# Substitutions in a nanobody against an acylphosphatase

The target was an acylphosphatase from Erysipelotrichia, a small enzyme that hydrolyses acyl phosphates. Its site lay across several β-strands and adjoining loops, mixing hydrophobic side chains with many acidic ones.

Target sequence: MVRKYYIFKGRVQGVGFRFTMYREATRLNLTGWVKNLYDGDVEACIQGDEQSINRLLKAMQSGHFIRIESMDVEELEVLPSESSFEMKN

Starting nanobody: QVQLVESGGGLVQAGGSLRLSCAASGFNSKIPYTYWYRQAPGKEREWVAAINGKDGRTRYADSVKGRFTISRDNAKNTVYLQMNSLKPEDTAVYYCNVKTLDRSTGVEDYWGQGTQVTVSA

The two are predicted to dock like this:
Amino acid sequence: MVRKYYIFKGRVQGVGFRFTMYREATRLNLTGWVKNLYDGDVEACIQGDEQSINRLLKAMQSGHFIRIESMDVEELEVLPSESSFEMKN
Amino acid sequence: QVQLVESGGGLVQAGGSLRLSCAASGFNSKIPYTYWYRQAPGKEREWVAAINGKDGRTRYADSVKGRFTISRDNAKNTVYLQMNSLKPEDTAVYYCNVKTLDRSTGVEDYWGQGTQVTVSA
Repeated sequence: MVRKYYIFKGRVQGVGFRFTMYREATRLNLTGWVKNLYDGDVEACIQGDEQSINRLLKAMQSGHFIRIESMDVEELEVLPSESSFEMKN
Repeated sequence: QVQLVESGGGLVQAGGSLRLSCAASGFNSKIPYTYWYRQAPGKEREWVAAINGKDGRTRYADSVKGRFTISRDNAKNTVYLQMNSLKPEDTAVYYCNVKTLDRSTGVEDYWGQGTQVTVSA
């Protein structure tokens, strides 16, 4: 069980990124949230099994119009009470 | 502790220019974004511009594109907003905002106290 903060850079806004992540994270029993940043990047908190997070990230890179060019990653403390994955506006 | 201080506001005639500064201290954020917002009397706070201090990327609200320029001096840990061709509609209190990352509390927003910009006709 890990919790990580990401900033995704590349062709990540206006391409269904947040919805794809919401769908895949929910399927993989991951919790957290995803949100657009004003500078064109996408930020997310993703919590769950580390292997499931890796599967999520691989699925995101396979998106039709999504192109992740780079990402920043930081470790956070786990939030045991978090029970869903949220798509923020 | 995080501290943001905006400065450079004032009274200027339409068509004039001002340069706002946002000096940051007391934080070691791994989130390199700094934002300018503004709030006119009786209106909601609105986003104006953003800069990513790590890669230099900038974005602007449509209402200020071509007139405002955001920049950063990393050595001084200071972000600037150069405002040209000012209009009465730009009259507002201008706020800078940074995000910080705390491993236990997550992503937090910090705001300065604001600086007043008044543009007369």

Numbering is sequential along each chain, not by an antibody scheme. Every structure and binding outcome here was predicted, and none was measured. Each trial altered the nanobody's parent sequence, meaning the best design so far.

## Trial 1: Y33H, R57E, R103M, V107L

Set against the parent sequence, the Y33H, R57E, R103M and V107L variant was predicted to bind far worse. No reliable pose emerged. In the parent, Y33 in CDR1 had touched target I7, L37 and D39, while R57 in CDR2 paired with target D41. A glutamate facing that aspartate may have been repelled, though no substitution was isolated.

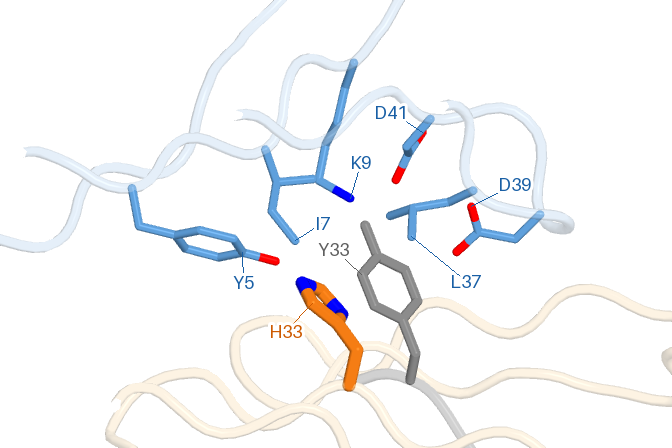
Y33H near target I7, L37, D39 and D41, with the old side chain gray, the new one orange and target residues blue. Dashes in these pictures mark polar contacts in a single prediction; a bond that most other predictions lack is treated as absent in the text.

## Trial 2: V107M

For V107M versus the parent, the computed verdict was worse. This CDR3 valine had rested against target Y5 and W33. The variant could not be placed with confidence, but a long, flexible methionine plausibly suited those rings less well.

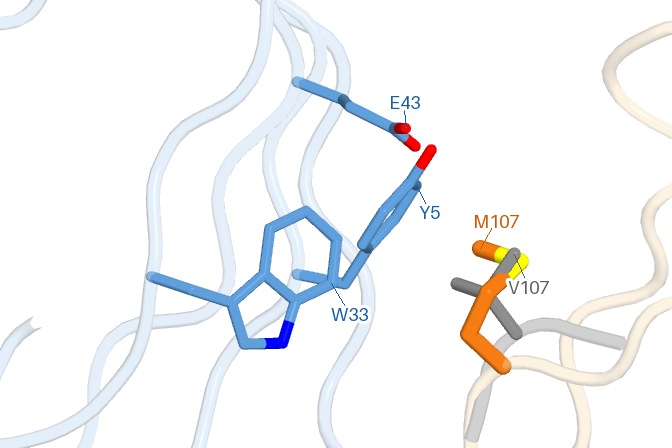
V107M near target Y5, W33 and E43.

## Trial 3: K54R, R59I, L101F

In the model, K54R, R59I and L101F appeared to leave the nanobody far worse at binding. K54 had paired with target D72, R59 had lain against target Y38 and D39, and L101 in CDR3 had met target Y5, E74 and L76. With the new pose uncertain, the cause remained open.

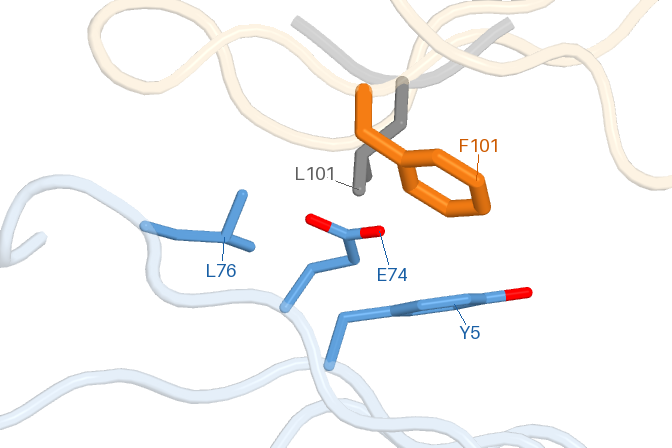
L101F near target Y5, E74 and L76.

## Trial 4: R59Y, L101D, S104G, V107L

Predicted affinity after R59Y, L101D, S104G and V107L stood below the parent's. Again there was no trustworthy pose. L101D was a reasonable suspect, bringing negative charge to a greasy patch bordered by target E74.

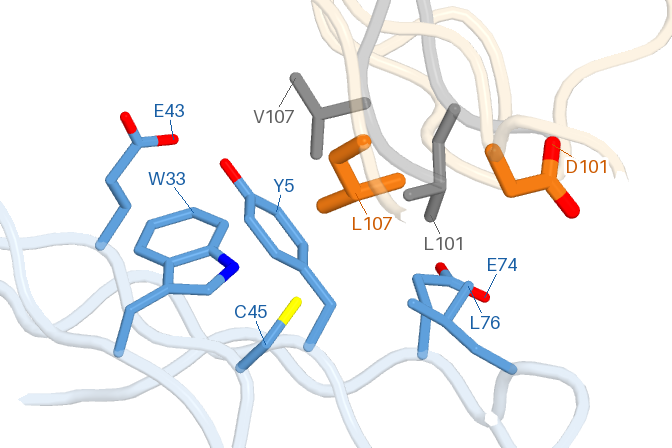
V107L and L101D near target Y5, W33, E74 and L76.

## Trial 5: P32Y, R59N, L101I

With P32Y, R59N and L101I in place, modelled binding was stronger, and this became the parent. P32 in CDR1 had only grazed target I7, whereas tyrosine covered target Y5, I7 and E74. I101 kept the leucine's partners, and N59 made no lasting contact. The pose shifted, letting Y33 hydrogen-bond to target D72. The added packing probably helped, though credit was shared.

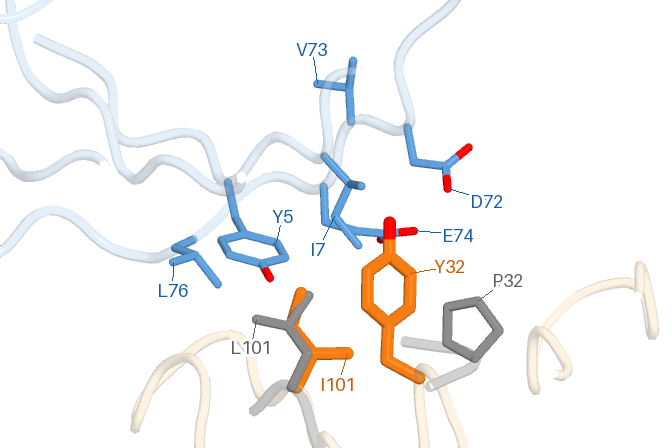
L101I and P32Y near target Y5, I7, E74 and L76.

## Trial 6: Y33S, Y35F

According to the model, Y33S with Y35F likely diminished binding. Y33 had lain on target I7 and hydrogen-bonded to target K9 and D72. In a shifted pose, serine bonded to target D39 instead, and F35 met target Y38. These contacts apparently did not replace the tyrosine's combination of ring and hydroxyl.

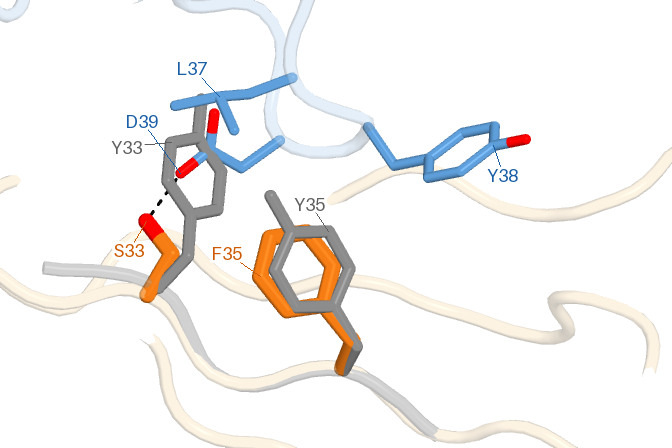
Y33S and Y35F near target L37, Y38 and D39, with the old binder superposed on the new pose.

## Trial 7: Y32R, Y35F, N52D, S104G

The Y32R, Y35F, N52D and S104G variant was predicted to be inferior to the parent. R32 formed a salt bridge with target D72, and D52 with target K9. However, R32 also approached that positive lysine and gave up the tyrosine's packing on target Y5 and E74. Y33, K54 and R57 lost polar contacts too, perhaps cancelling the gains.

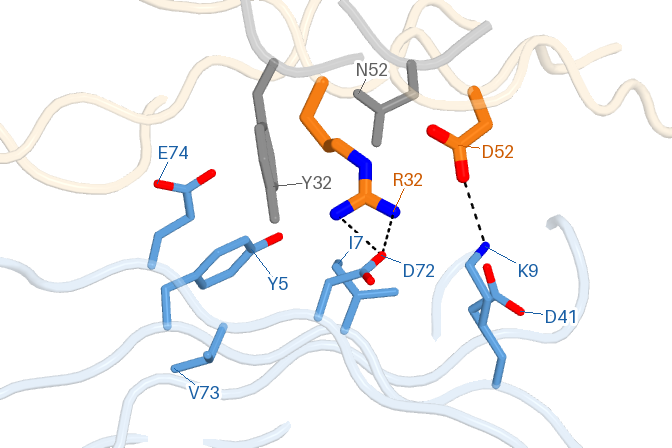
Y32R and N52D near target Y5, I7, K9 and D72.

## Trial 8: K30R

For K30R the computed verdict was better, and it was carried forward. The CDR1 lysine had no stable partner in the parent, but arginine made a salt bridge with target E74. Its longer reach and broad guanidinium group probably explained the gain.

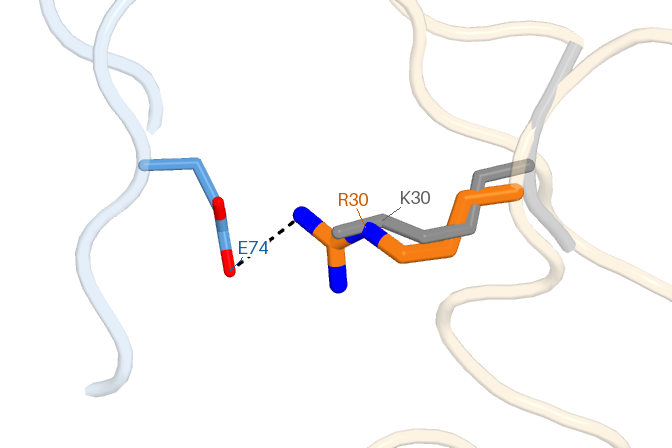
K30R near target E74.

## Trial 9: Y33I, R57G, R103S

Y33I, R57G and R103S appeared to leave the modelled nanobody much worse at binding. I33 still touched target I7 but could not hydrogen-bond to target K9 or D72, and G57 lost the arginine's bridge to D72. S103 kept its backbone hydrogen bond with target E77 but no longer covered target L76. Any of these losses could have contributed.

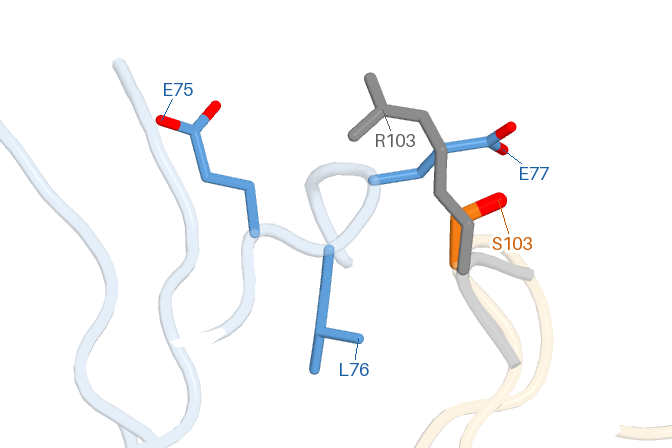
R103S near target E75, L76 and E77.

## Trial 10: Y32K, Y33W, Y35T, S104T

Computed affinity after Y32K, Y33W, Y35T and S104T stood far below the parent's. K32 paired with target E74 but left target I7, and the nanobody's W33 and T35 held no steady contacts. T104 retained the serine's hydrogen bond to target E77, so the damage probably lay in CDR1.

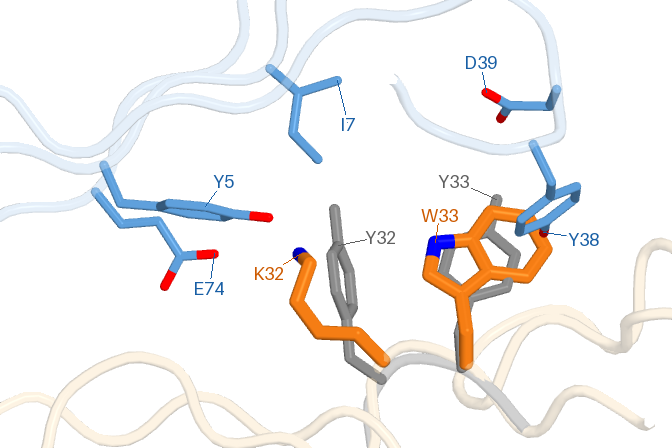
Y32K and Y33W near target Y5, I7 and E74, with the old binder superposed on the new pose.

## Trial 11: Y32G

With Y32G in place, predicted binding was weaker. Glycine abandoned the packing on target Y5, I7 and E74, and I101 also lost target L76. This lone substitution suggested that the side chain at 32 mattered, although a more flexible loop may also have hurt.

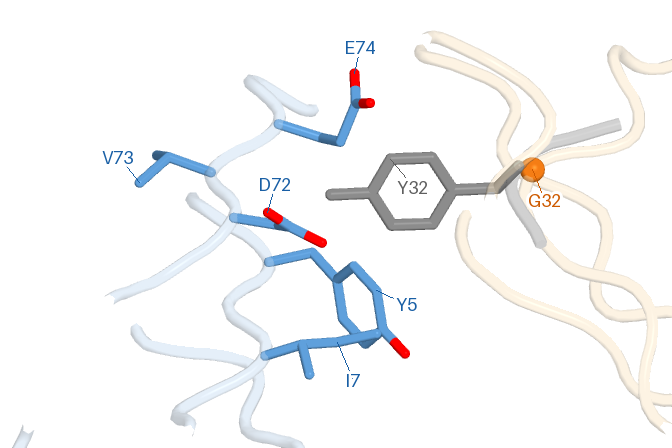
Y32G near target Y5, I7 and E74.

## Trial 12: Y32S, I101F, V107I

The model indicated that Y32S, I101F and V107I likely diminished binding greatly. Serine vacated the tyrosine's patch, and F101 kept target E74 and L76 but lost target Y5. Although I107 still reached Y5, stripping cover from that ring was plausibly costly.

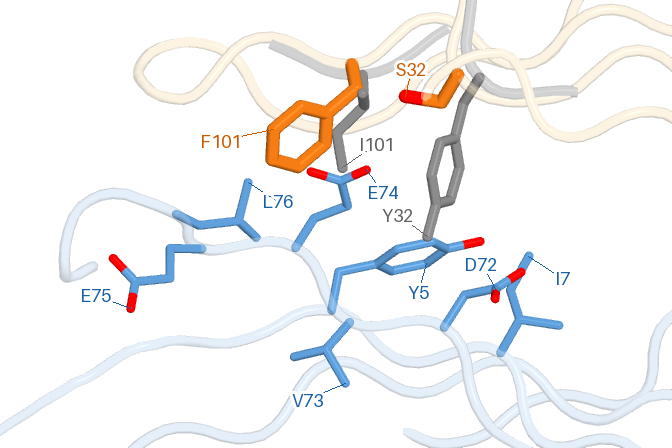
I101F and Y32S near target Y5, I7, E74 and L76.

## Trial 13: R30G, Y35W, R57P, R103M

Against the parent, the R30G, Y35W, R57P and R103M variant was predicted to be far inferior. G30 and P57 forfeited salt bridges to target E74 and D72, while M103 preserved the arginine's contacts. W35 gained packing on target I7, L37 and D39, but Y32 lost its own, suggesting that the tryptophan may have displaced it.

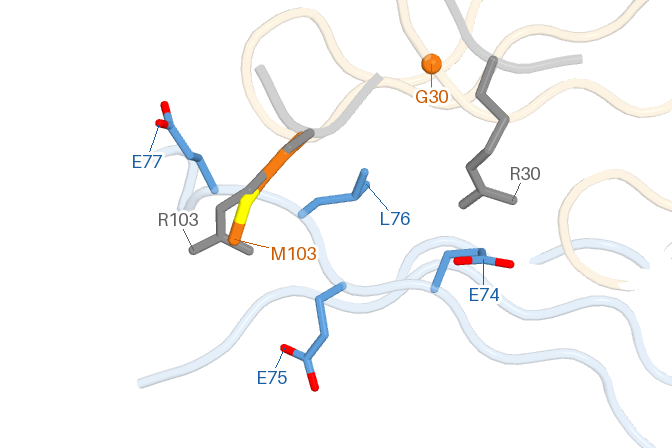
R103M and R30G near target E74, L76 and E77.

## Trial 14: Y32W, Y33R

For Y32W with Y33R, the computed verdict was far worse. W32 kept the tyrosine's partners and added target D72. R33 bridged to D72 but put positive charge beside target K9, where Y33 had made a hydrogen bond. Repulsion was plausible, though the contacts hardly explained so large a drop.

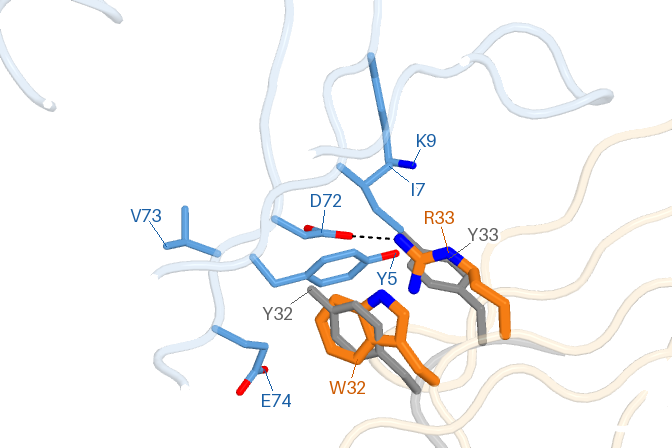
Y32W and Y33R near target Y5, I7, K9 and D72.

## Trial 15: Y33R, N52G, I101R

In the model, Y33R, N52G and I101R appeared to leave binding far poorer. The pose moved, and R33 paired with target D39 and D41, still close to target K9. R101 reached the backbone of target E75 but left target Y5 and E74, and R103 lost its backbone bond to target E77. Charge seemed a poor exchange for packing here.

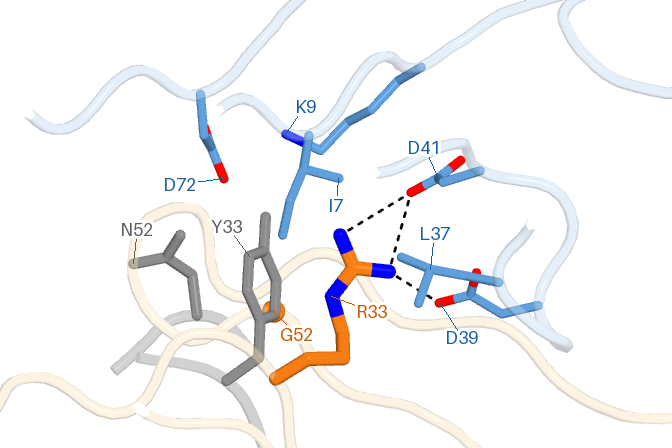
Y33R and N52G near target K9, D39, D41 and D72.

## Trial 16: S104A, V107P

Predicted affinity after S104A and V107P stood above the parent's, and both were kept. Alanine surrendered the hydrogen bond to target E77. Proline, however, lay against target Y5 and W33, where valine had by then reached only Y5. Its compact ring suits aromatic faces and may have stiffened CDR3, though it was not tested alone.

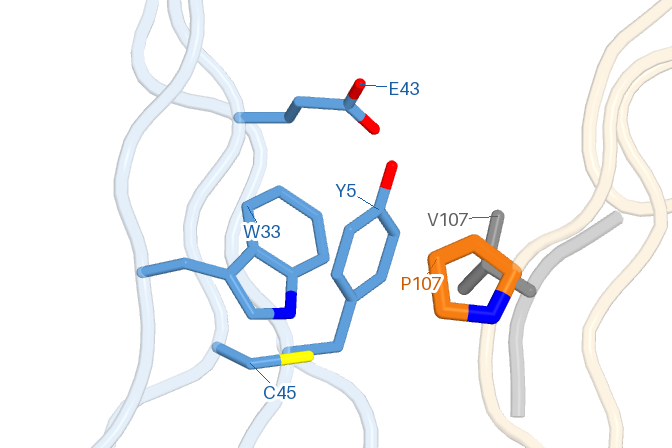
V107P near target Y5 and W33.

## Trial 17: E108D

With E108D in place, modelled binding was about the same, and the parent was retained. Neither acid at this CDR3 position engaged the target steadily, so shortening it presumably mattered little.

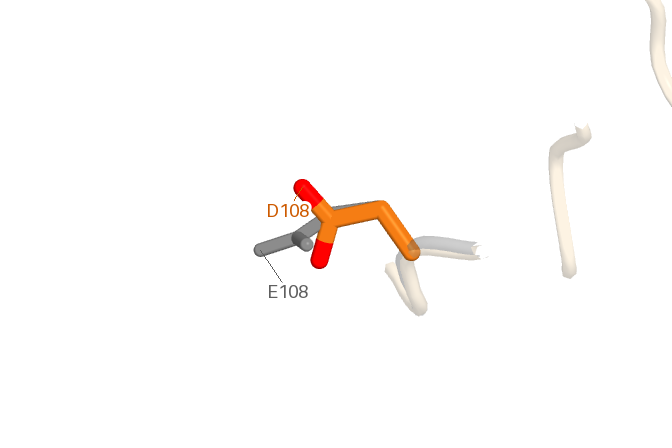
E108D, with no target residue close enough to draw.

## Trial 18: Y32L, R57S, N59R, R103Y

From the model, Y32L, R57S, N59R and R103Y likely enhanced binding, and became part of the parent. L32 kept target Y5 and E74 but released target I7. S57 lost the bridge to target D72, while the restored R59 paired with target D39 and D41 despite nearby target K9. Y103 kept the backbone bond and added packing along target E75, L76 and E77. The gains at 59 and 103 probably outweighed the losses.

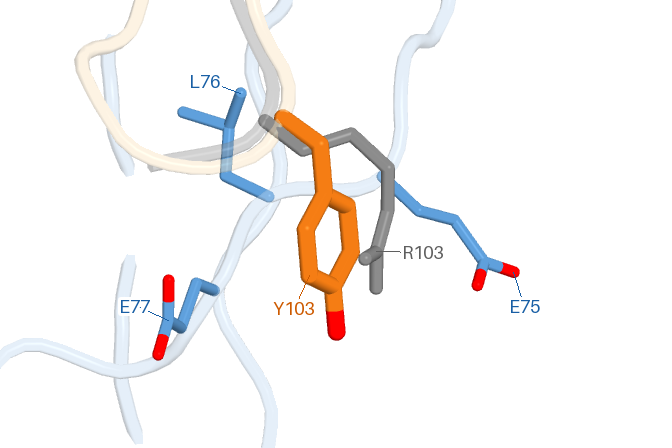
R103Y near target E75, L76 and E77.

## Trial 19: Y35S, D102N, Y103A

Compared with the parent, the Y35S, D102N and Y103A variant was predicted to be inferior. S35 lost target D39, and A103 kept only the backbone bond to target E77. N102, like the aspartate, merely brushed target L76, so removing the aromatic rings was the likelier cause.

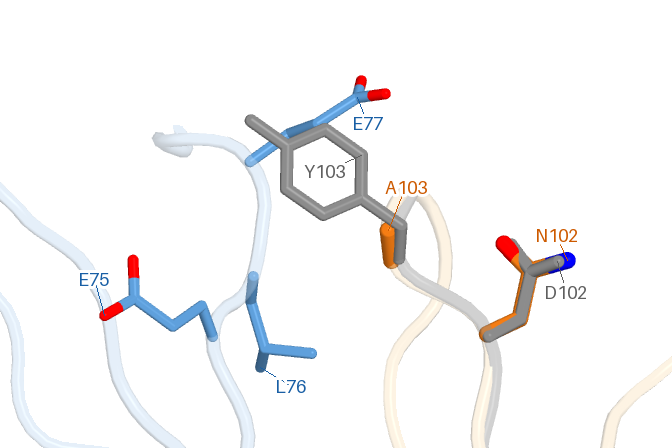
Y103A and D102N near target E75, L76 and E77.

## The resulting design

The best design came from trial 18, with a confidently modelled interface and far better predicted binding than the start. It carried K30R, P32L, R57S, L101I, R103Y, S104A and V107P.

Final sequence: QVQLVESGGGLVQAGGSLRLSCAASGFNSRILYTYWYRQAPGKEREWVAAINGKDGSTRYADSVKGRFTISRDNAKNTVYLQMNSLKPEDTAVYYCNVKTIDYATGPEDYWGQGTQVTVSA

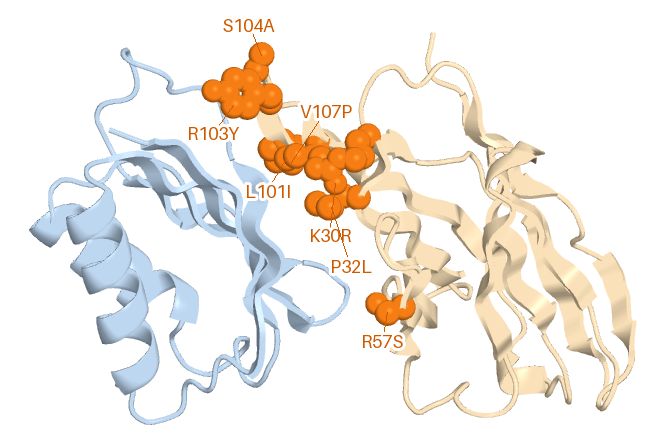
The final complex, with the target pale blue, the binder pale orange and side chains differing from the start as orange spheres.

## What this target wants

The predictions favored hydrophobic cover around target Y5: leucine or tyrosine at nanobody position 32, isoleucine at 101, and proline at 107, which also reached target W33. They favored tyrosine at 33, lying on target I7 and hydrogen-bonding to target K9 and D72, and at 35, against target D39. At 103, tyrosine added packing to a backbone bond with target E77 that other side chains could also make.

Positive charge suited particular sites: nanobody R30 against target E74, R59 against target D39 and D41, and the untested K99 against target E43. The bridge from R57 appeared dispensable.

The predictions disfavored tiny or charged residues at 32, charged or aromatic ones at 101, methionine at 107, and replacing either Y33 or Y35. Most of that evidence came from combined substitutions, but new salt bridges repeatedly failed to rescue variants that gave up central packing.